Designing an antibody Fv against a Chloroflexota ester cyclase

How should a binder cover a surface where oily side chains, charged groups and exposed backbone lie side by side? Nonpolar groups gain from burial, while polar groups give up water and need a partner in return. This site on an ester cyclase from Chloroflexota poses that problem across helices, strands and loops. Every structure and every change in binding described here is a prediction, not a measurement.

The target sequence: MSTEDNKTLVRRWYEDFNQRNLTIVDELFTPDYVYHNPPTTLHGREEFKQFLSLYLTAFPDARFTVEGELAEGDLVASRSTLGGTHQGEFMGIPPTGKPVTVTGIAIDRIVDGKFVEGWLNFDALGMLQQLGVLPAPE

The starting Fv: VH: EVQLVQSGAEVKKPGASVKVSCKASGYTFTAYNMHWVRQAPGQGLEWIGGISPYFGFAVYRRKFQGRVTMTADTSTSTVYMELSSLRSEDTAVYYCARNHFLRGGGVWGQGTLVTVSS VL: DVQVTQSPSSLSASVGDRVTITCRSSQSAFGIFGFDLLSWYLHKPGKAPQLLIYEASKRASGVPDRFSGSGSGTDFTLTISSLQPEDFATYYCMQRLFLRLTFGQGTKVEIK

Predicted starting complex, target first:
């Protein structure tokens, strides 16, 4: 597949996530998919689905805006902004009711039109500050 | 006020199944995960599994995989745990618990005694 | 599965003693937000478990300052600086990894 085809596929993933169409994970992700979200690594598509379920419990209105994409070879890098409201438990943090807006960069490896591996780094400090878990700078 | 109310005690024979209910009130049911923990006589606390009620997505301790099923009914704010192929060592008090949060203590149901005997 | 091992399994102590309980995990408790997702609970028969320490080292609300937690990664310690009569109980560490909870086997603290 071309780099443009891979970028289109990644945009479709974000669009389907925003619409809560999570059946796309069964269609476009390999069973042995690996997801790196330091310090955690998820092994297998079913663990990734479990992670998504926990995330959407915490932020039922979560929405990504894709700010830009770069592609080379089988890799797509996406810069995005996540918005949501903390209305459920997340990683041991009880709901605060606070809105969050954080940025992140993901890299996705796509082989034969399927996601085989992913990497995410995001503004975890900013999220914790907006949730009131850590002090925010003045 | 948050409450978890469990179904009553059960006596079962080896090989049978038991289904314990946990009705939640006082909070947004889909906003928190629910866990099942048991304590057999003279033993420690043992996690059985957890469920995300928003999606009905459950994860089980490996030793129970294949014998336990957890479901959530959002219309009644109730979580169920069904344990099959019962053995005498499954005799225990079974607790549902909302979140073992780092920052706030858990809310526990009153416990359900399940006795497995011939 | 994550395995969490406490040491010792039981101990005998007197009021005023310093008590140390250790917890070792087969997998790092270091979570996505940079906190160790390791908690300590006190449990007495007939009562719900009581949270003592969260995020490895932070005291839960209302917990006396004689209780302290330390450690990171895979190795953690609960310390009771001066044991009181109400502290004779069973103590559990518990590690969280997403939906999965893993309790240690417990440490029974008995009066000597």
């Amino acid at each position: 597949m071309s780099t443009e085809d891979n970028k289109t596929l990644v945009r479709r993933w974000y669009e389907d996530f925003n619409q809560r169409n999570l059946t796309i994970v069964d269609e476009l992700f390999t069973p042995d998919y690996v997801y790196h979200n330091p310090p955690t690594t998820l092994h297998g598509r079913e663990e990734f689905k479990q992670f998504l379920s926990l995330y959407l419990t915490a932020f039922p209105d979560a929405r990504f805006t894709v700010e830009g994409e770069l592609a080379e070879g089988d890799l797509v890098a996406s810069r995005s902004t996540l918005g949501g409201t903390h209305q459920g438990e997340f990683m041991g943090i009880p709901p605060t009711g606070k809105p969050v807006t954080v940025t992140g960069i993901a890299i996705d490896r796509i082989v034969d039109g399927k996601f085989v591996e992913g990497w995410l780094n995001f503004d975890a400090l900013g999220m914790l500050q907006q949730l009131g878990v850590l002090p925010a700078p003045e | 006020e948050v409450q978890l109310v469990q179904s009553g005690a059960e006596v079962k024979k080896p090989g049978a199944s038991v289904k314990v209910s946990c009705k939640a009130s006082g909070y947004t049911f889909t906003a928190y995960n629910m866990h099942w923990v048991r304590q057999a006589p003279g033993q420690g606390l043992e996690w059985i599994g957890g469920i995300s009620p928003y999606f009905g997505f459950a994860v089980y301790r490996r030793k129970f995989q294949g014998r336990v099923t957890m479901t959530a009914d959002t219309s009644t704010s109730t979580v169920y745990m069904e344990l099959s192929s019962l053995r005498s060592e499954d005799t225990a008090v079974y607790y549902c618990a909302r979140n073992h949060f780092l920052r706030g203590g858990g809310v526990w149901g009153q416990g359900t005694l399940v006795t497995v005997s011939s | 599965d994550v395995q969490v091992t406490q040491s010792p399994s039981s101990l005998s102590a007197s009021v005023g003693d310093r008590v140390t309980i250790t917890c070792r995990s087969s997998q790092s408790a270091f979570g996505i937000f940079g906190f160790d997702l390791l908690s300590w609970y006190l449990h007495k028969p007939g009562k719900a478990p009581q949270l003592l320490i969260y995020e490895a080292s932070k005291r839960a609300s209302g917990v006396p300052d004689r209780f302290s937690g330390s450690g990171s990664g895979t190795d953690f310690t609960l310390t009771i600086s001066s044991l009181q009569p109400e502290d004779f109980a069973t103590y559990y560490c518990m590690q969280r990894l997403f939906l999965r909870l893993t309790f240690g086997q417990g440490t029974k603290v008995e009066i000597k």

Numbering runs sequentially along each chain. Binder residues are marked VH or VL, and all others belong to the target. Each round is compared with the parent sequence, meaning the best design so far.

Should we worry that VL F98L will damage binding? No, it is predicted to improve binding greatly. In CDR-L3, VL Phe98 lies against Thr40, Leu42, Phe51, Leu54 and Met91. Leucine keeps Leu42, Phe51 and Leu54, and exchanges the others for Glu47 and Gln50. Elsewhere, VH Phe57 loses Ser53 and VL Phe35 loses Val133. A smaller aliphatic group probably fits this hydrophobic patch better than a rigid ring. The mutation is carried forward.

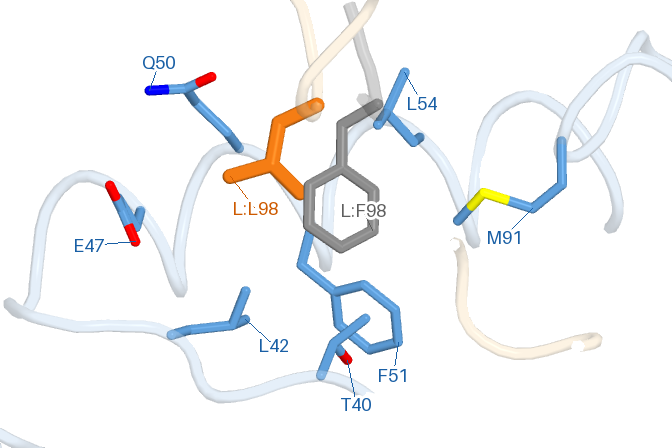
VL F98L is shown with the old side chain in gray, the new one in orange, and target residues including Leu42, Glu47, Phe51 and Leu54 in blue. Here and below, any dashes link polar atoms that lie close in one sampled model; the text follows the consensus of the predictions, so the two can differ.

Is it fair to say that VL L98I outperforms the parent sequence? No, its predicted binding is far worse. Isoleucine still meets Leu42, Gln50, Phe51 and Leu54, but loses Glu47, and neighboring VL Leu99 loses a backbone hydrogen bond to Gln50. The two side chains are isomers, so shape is the likely cause: branching next to the backbone may shift the loop. Leucine stays.

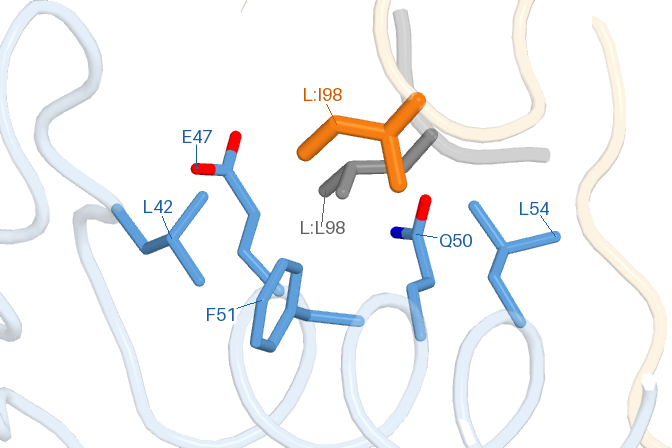
VL L98I is shown with target Leu42, Glu47, Gln50, Phe51 and Leu54.

With VH F101G + VH L102T, is binding tightened or loosened? Tightened, according to the prediction. In CDR-H3, VH Phe101 only grazes Glu89 and Gly92, and glycine makes no lasting contact. VH Leu102 rests against Gly92, Ile93 and Pro94, with a backbone hydrogen bond to Gly92, whereas threonine simply touches Glu89 and Gly92. These contacts do not explain the gain. Shedding bulk may help the loop settle, but neither mutation can take the credit alone. Both are kept.

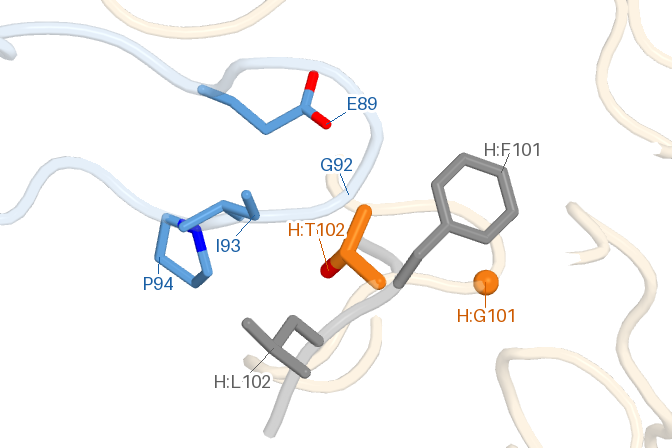
VH F101G + VH L102T is shown with target Glu89, Gly92, Ile93 and Pro94.

What is the impact of VH Y54T + VL G31R on binding strength? Computed binding is about the same. In CDR-H2, threonine gives up the contact of VH Tyr54 with Pro60. In CDR-L1, arginine makes a backbone hydrogen bond to Thr40, where VL Gly31 only brushes Pro39 and Thr40, and nearby hydrophobic contacts reshuffle. The changes may cancel, or each may matter little. Neither is kept.

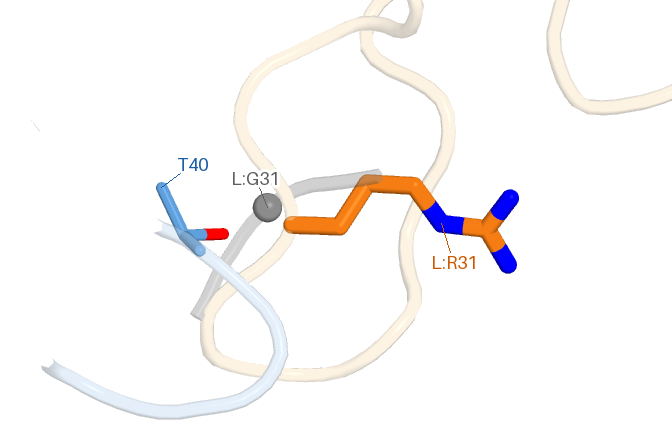
VL G31R is shown beside target Thr40.

How would VL L98F change the interaction? It is expected to weaken it. The restored ring regains Thr40 but loses Glu47, while VL Ile32 comes away from Phe51 and Phe90. This agrees with the first round and suggests that a ring here disturbs the fit of neighboring CDR-L1. The parent sequence keeps leucine.

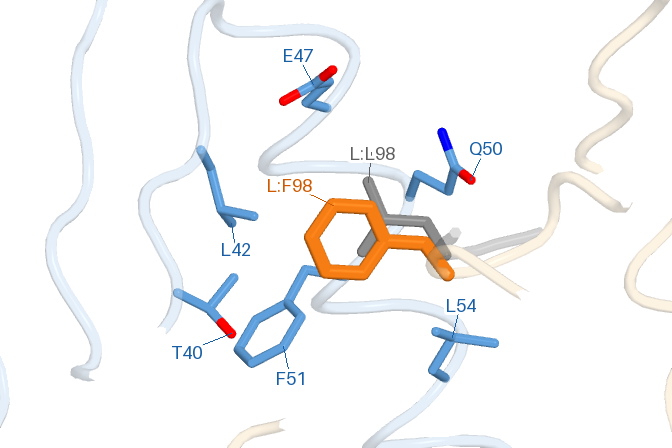
VL L98F is shown with target Thr40, Leu42, Glu47, Gln50, Phe51 and Leu54.

Is there reason to fear that VH T102Y will spoil binding? No, predicted binding hardly moves. Threonine touches Glu89 and Gly92, and tyrosine touches only Gly92. The position seems to accept a large side chain without rewarding it, so threonine stays.

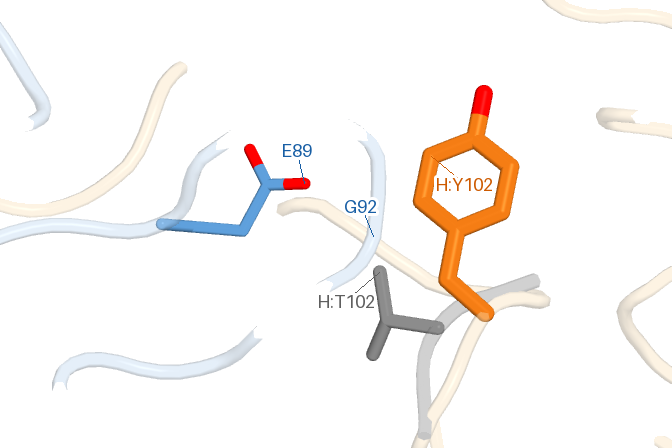
VH T102Y is shown with target Glu89 and Gly92.

Does VL F33Y + VL L98M outperform the parent sequence? No, it is predicted to bind less well. VL Phe33 of CDR-L1 nestles among Phe90, Met91, Ile93, Phe122, Ala124, Met127 and Leu128. Tyrosine gains a hydrogen bond to Tyr55 but retains only Phe90, Ala124 and Leu128. Methionine, like the other alternatives to VL Leu98, misses Glu47. A hydroxyl may pull the ring out of its oily seat, though either mutation could account for the decline. Both are dropped.

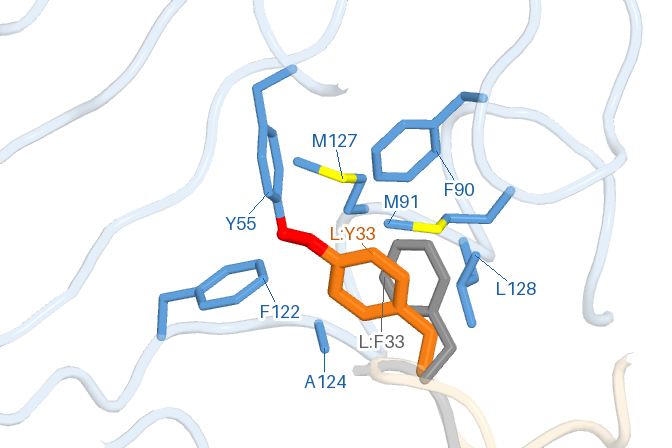
VL F33Y is shown among target residues including Tyr55, Phe90, Met91, Phe122 and Leu128.

Does VH R103P + VL L99T tighten binding or loosen it? Seemingly neither, in the prediction. VH Arg103 makes a backbone hydrogen bond with Gly92 and leans on Pro94. Proline, which has no amide hydrogen, loses the bond and only skims Pro94. Threonine preserves the backbone hydrogen bond from VL Leu99 to Gln50. Elsewhere, VH Thr102 loses Gly92 and VH Phe57 gains Ser53. The bond to Gly92 appears dispensable, and the parent sequence stands.

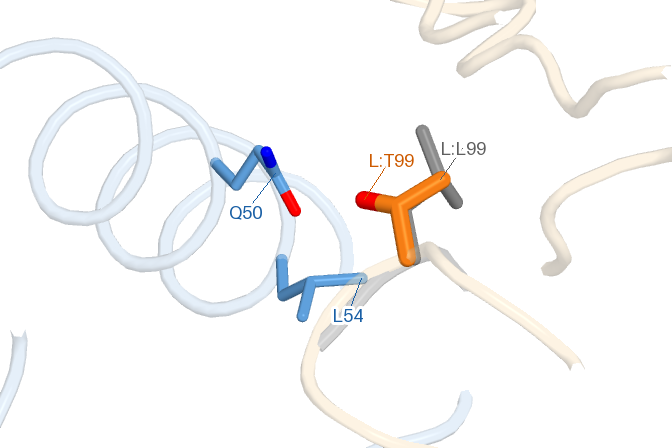
VL L99T is shown with target Gln50 and Leu54.

What does VL G34A + VL R96H do to binding strength? Predicted strength decreases. VL Arg96 in CDR-L3 forms a salt bridge with Glu89, while histidine, shorter and mostly uncharged, has no stable target contact. Alanine loses the faint touch of VL Gly34 on Pro39, and VL Ile32 loses Phe90. The broken salt bridge is the likeliest cause, although replacing a loop glycine could contribute. Neither mutation is kept.

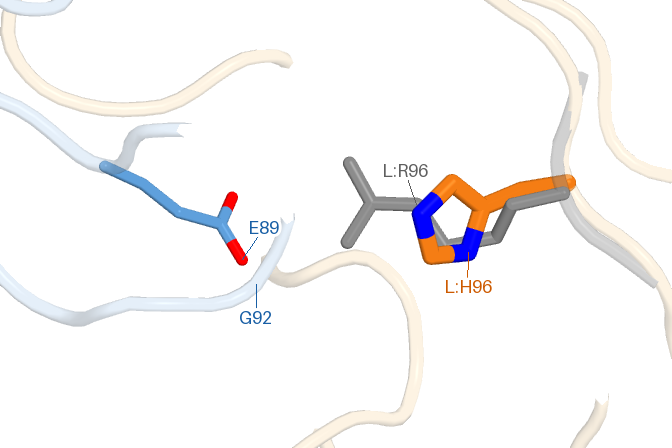
VL R96H is shown with target Glu89 and Gly92.

How would VH F57Y alter the interaction? Very little, by the computed result. This CDR-H2 ring lies along Lys49 and Gln50 in either form, and tyrosine adds a hydrogen bond to Glu46. VH Arg103 also gains contact with Gly92, and VL Ile32 with Asn37. The new bond may do little more than replace bonds to water. Phenylalanine stays.

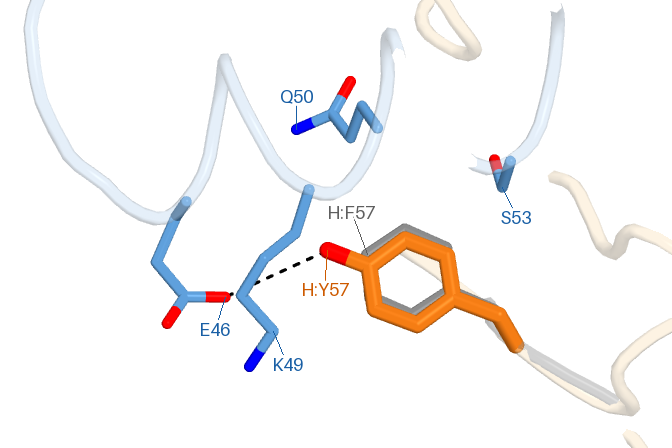
VH F57Y is shown with target Glu46, Lys49, Gln50 and Ser53.

Should we be concerned that VH Y32T + VL I32P will harm binding? Yes, binding is predicted to worsen. VH Tyr32 in CDR-H1 covers Glu89 and Pro95, whereas threonine scarcely reaches Thr57 and Glu89. VL Ile32 contacts Thr40, Phe51, Phe90, Met91 and Phe122, and proline loses all the aromatic partners. VL Phe35 also leaves Leu128. Both mutations remove nonpolar contact, so either may be responsible, and both are discarded.

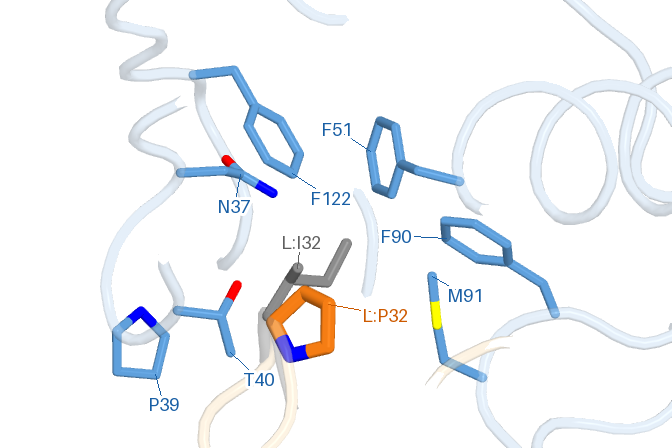
VL I32P is shown among target residues including Thr40, Phe51, Phe90, Met91 and Phe122.

Can we say that VH F55N + VH R103E beats the parent sequence? No, their modelled binding is on par. VH Phe55 in CDR-H2 sits against Leu22, Ser53 and Leu56, while asparagine only brushes Leu22 and Ser53. Glutamate abandons the hold of VH Arg103 on Gly92 and Pro94. Other contacts shift both ways, with VH Tyr54 gaining Thr57, for example, and VL Ile32 losing Phe51 and Phe90. The contacts do not explain why these losses cost so little. The parent sequence is unchanged.

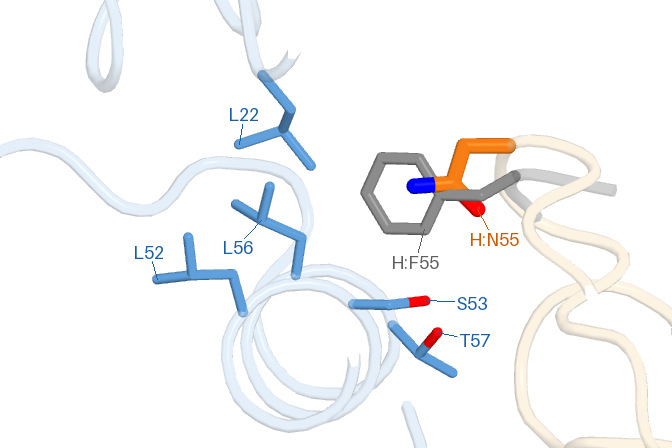
VH F55N is shown with target Leu22, Leu52, Ser53, Leu56 and Thr57.

With VH Y54L, is binding tighter or looser? Apparently neither, as computed. Leucine trades the ring's contact with Pro60 for glancing contacts with Leu56 and Thr57. Together with the earlier threonine variant, this suggests that the position contributes little. Tyrosine stays.

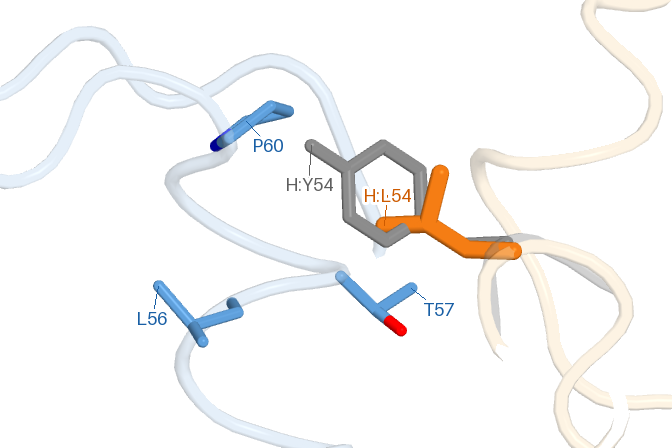
VH Y54L is shown with target Leu56, Thr57 and Pro60.

What effect does VH A31L + VL R96N have on binding strength? Predicted strength falls sharply. In the parent sequence, both positions hold Glu89, VH Ala31 through a hydrogen bond between backbones and VL Arg96 through its salt bridge. The variant cannot be placed reliably on the target, so its contacts are unknown. Asparagine cannot supply the charge, and leucine may crowd CDR-H1, but their shares cannot be separated. Neither is kept.

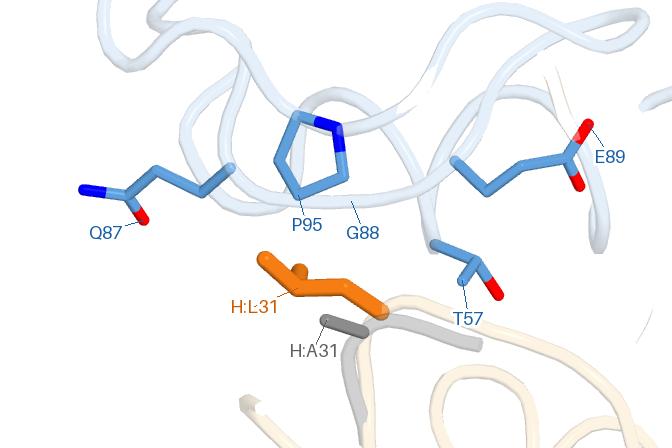
VH A31L, laid onto the pose of the parent sequence, is shown with target Thr57, Gln87, Gly88, Glu89 and Pro95.

How would VL F30K + VL L97R change the interaction? It is predicted to strengthen it. VL Phe30 makes only slight contact with Pro39 and Thr40, as does VL Leu97 with Gln50. Lysine now makes a backbone hydrogen bond to Thr40, while arginine forms a salt bridge with Glu47 and a hydrogen bond to the backbone of Thr41. VL Ile32 also gains Asn37. The pair probably helps by replacing underused hydrophobic groups with residues that find polar partners. Both are carried forward.

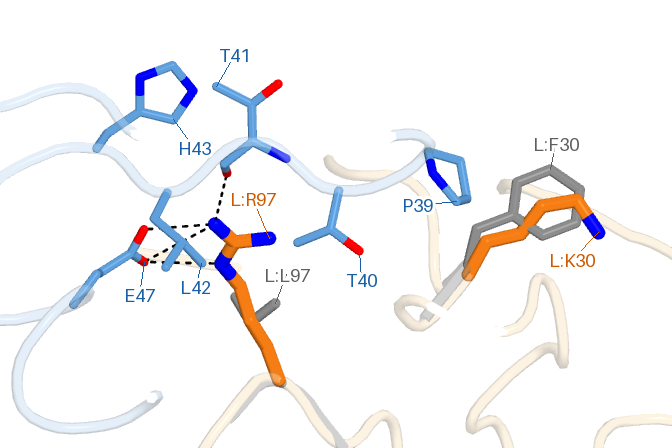
VL F30K + VL L97R is shown with target Pro39, Thr40, Thr41, Leu42, His43 and Glu47.

Need we worry that VH F57E will wreck binding? No, it is expected to leave binding about where it is. Glutamate loses the ring's contacts with Lys49 and Gln50 and forms no steady salt bridge with the lysine. VH Tyr54 gains Thr57 and VL Lys30 gains Pro39. As with tyrosine, the position seems tolerant, and the mutation is not kept.

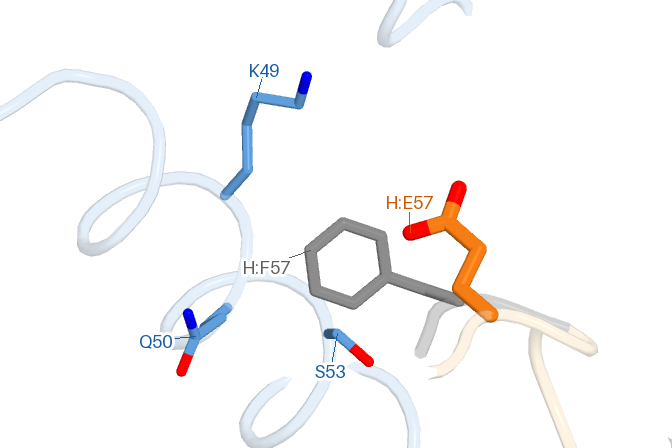
VH F57E is shown with target Lys49, Gln50 and Ser53.

The best design carries VH F101G + VH L102T + VL F30K + VL L97R + VL F98L. It is predicted to bind far better than the starting Fv, and its interface is modelled with confidence.

Its sequence: VH: EVQLVQSGAEVKKPGASVKVSCKASGYTFTAYNMHWVRQAPGQGLEWIGGISPYFGFAVYRRKFQGRVTMTADTSTSTVYMELSSLRSEDTAVYYCARNHGTRGGGVWGQGTLVTVSS VL: DVQVTQSPSSLSASVGDRVTITCRSSQSAKGIFGFDLLSWYLHKPGKAPQLLIYEASKRASGVPDRFSGSGSGTDFTLTISSLQPEDFATYYCMQRRLLRLTFGQGTKVEIK

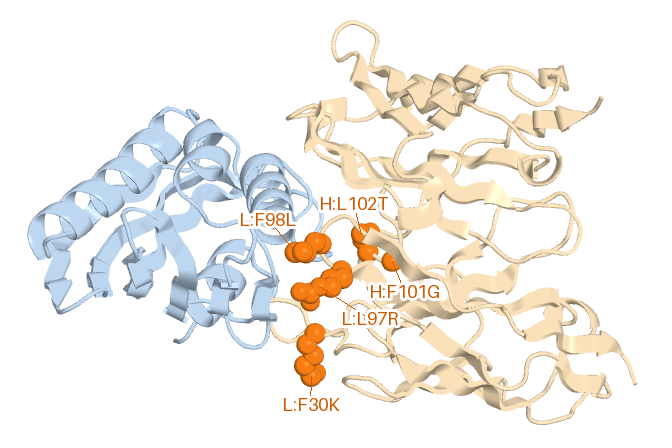
The whole final complex is shown with the target in pale blue, the binder in pale orange, and side chains that differ from the start as orange spheres.

What, then, does this target want from a binder? The predictions favor a closely fitted hydrophobic center supplied by VL. The clearest preference is for VL Leu98 against Leu42, Phe51 and Leu54, where phenylalanine and especially isoleucine fare worse. Paired mutations suggest keeping VL Ile32 and VL Phe33 against the patch around Phe90, Met91 and Phe122, and avoiding proline at the first and tyrosine at the second.

Around that center, the predictions favor matched polar partners, again on evidence from pairs: VL Arg96 for Glu89, VL Arg97 for Glu47, and VL Lys30 with its backbone hydrogen bond to Thr40. They support keeping small VH Ala31 and aromatic VH Tyr32 beside Glu89, avoiding shorter neutral replacements for VL Arg96, and choosing VH Gly101 with VH Thr102 over the original hydrophobic pair. VH positions 54, 55, 57 and 103 appear tolerant, and an extra hydrogen bond, as VH F57Y shows, need not improve predicted binding.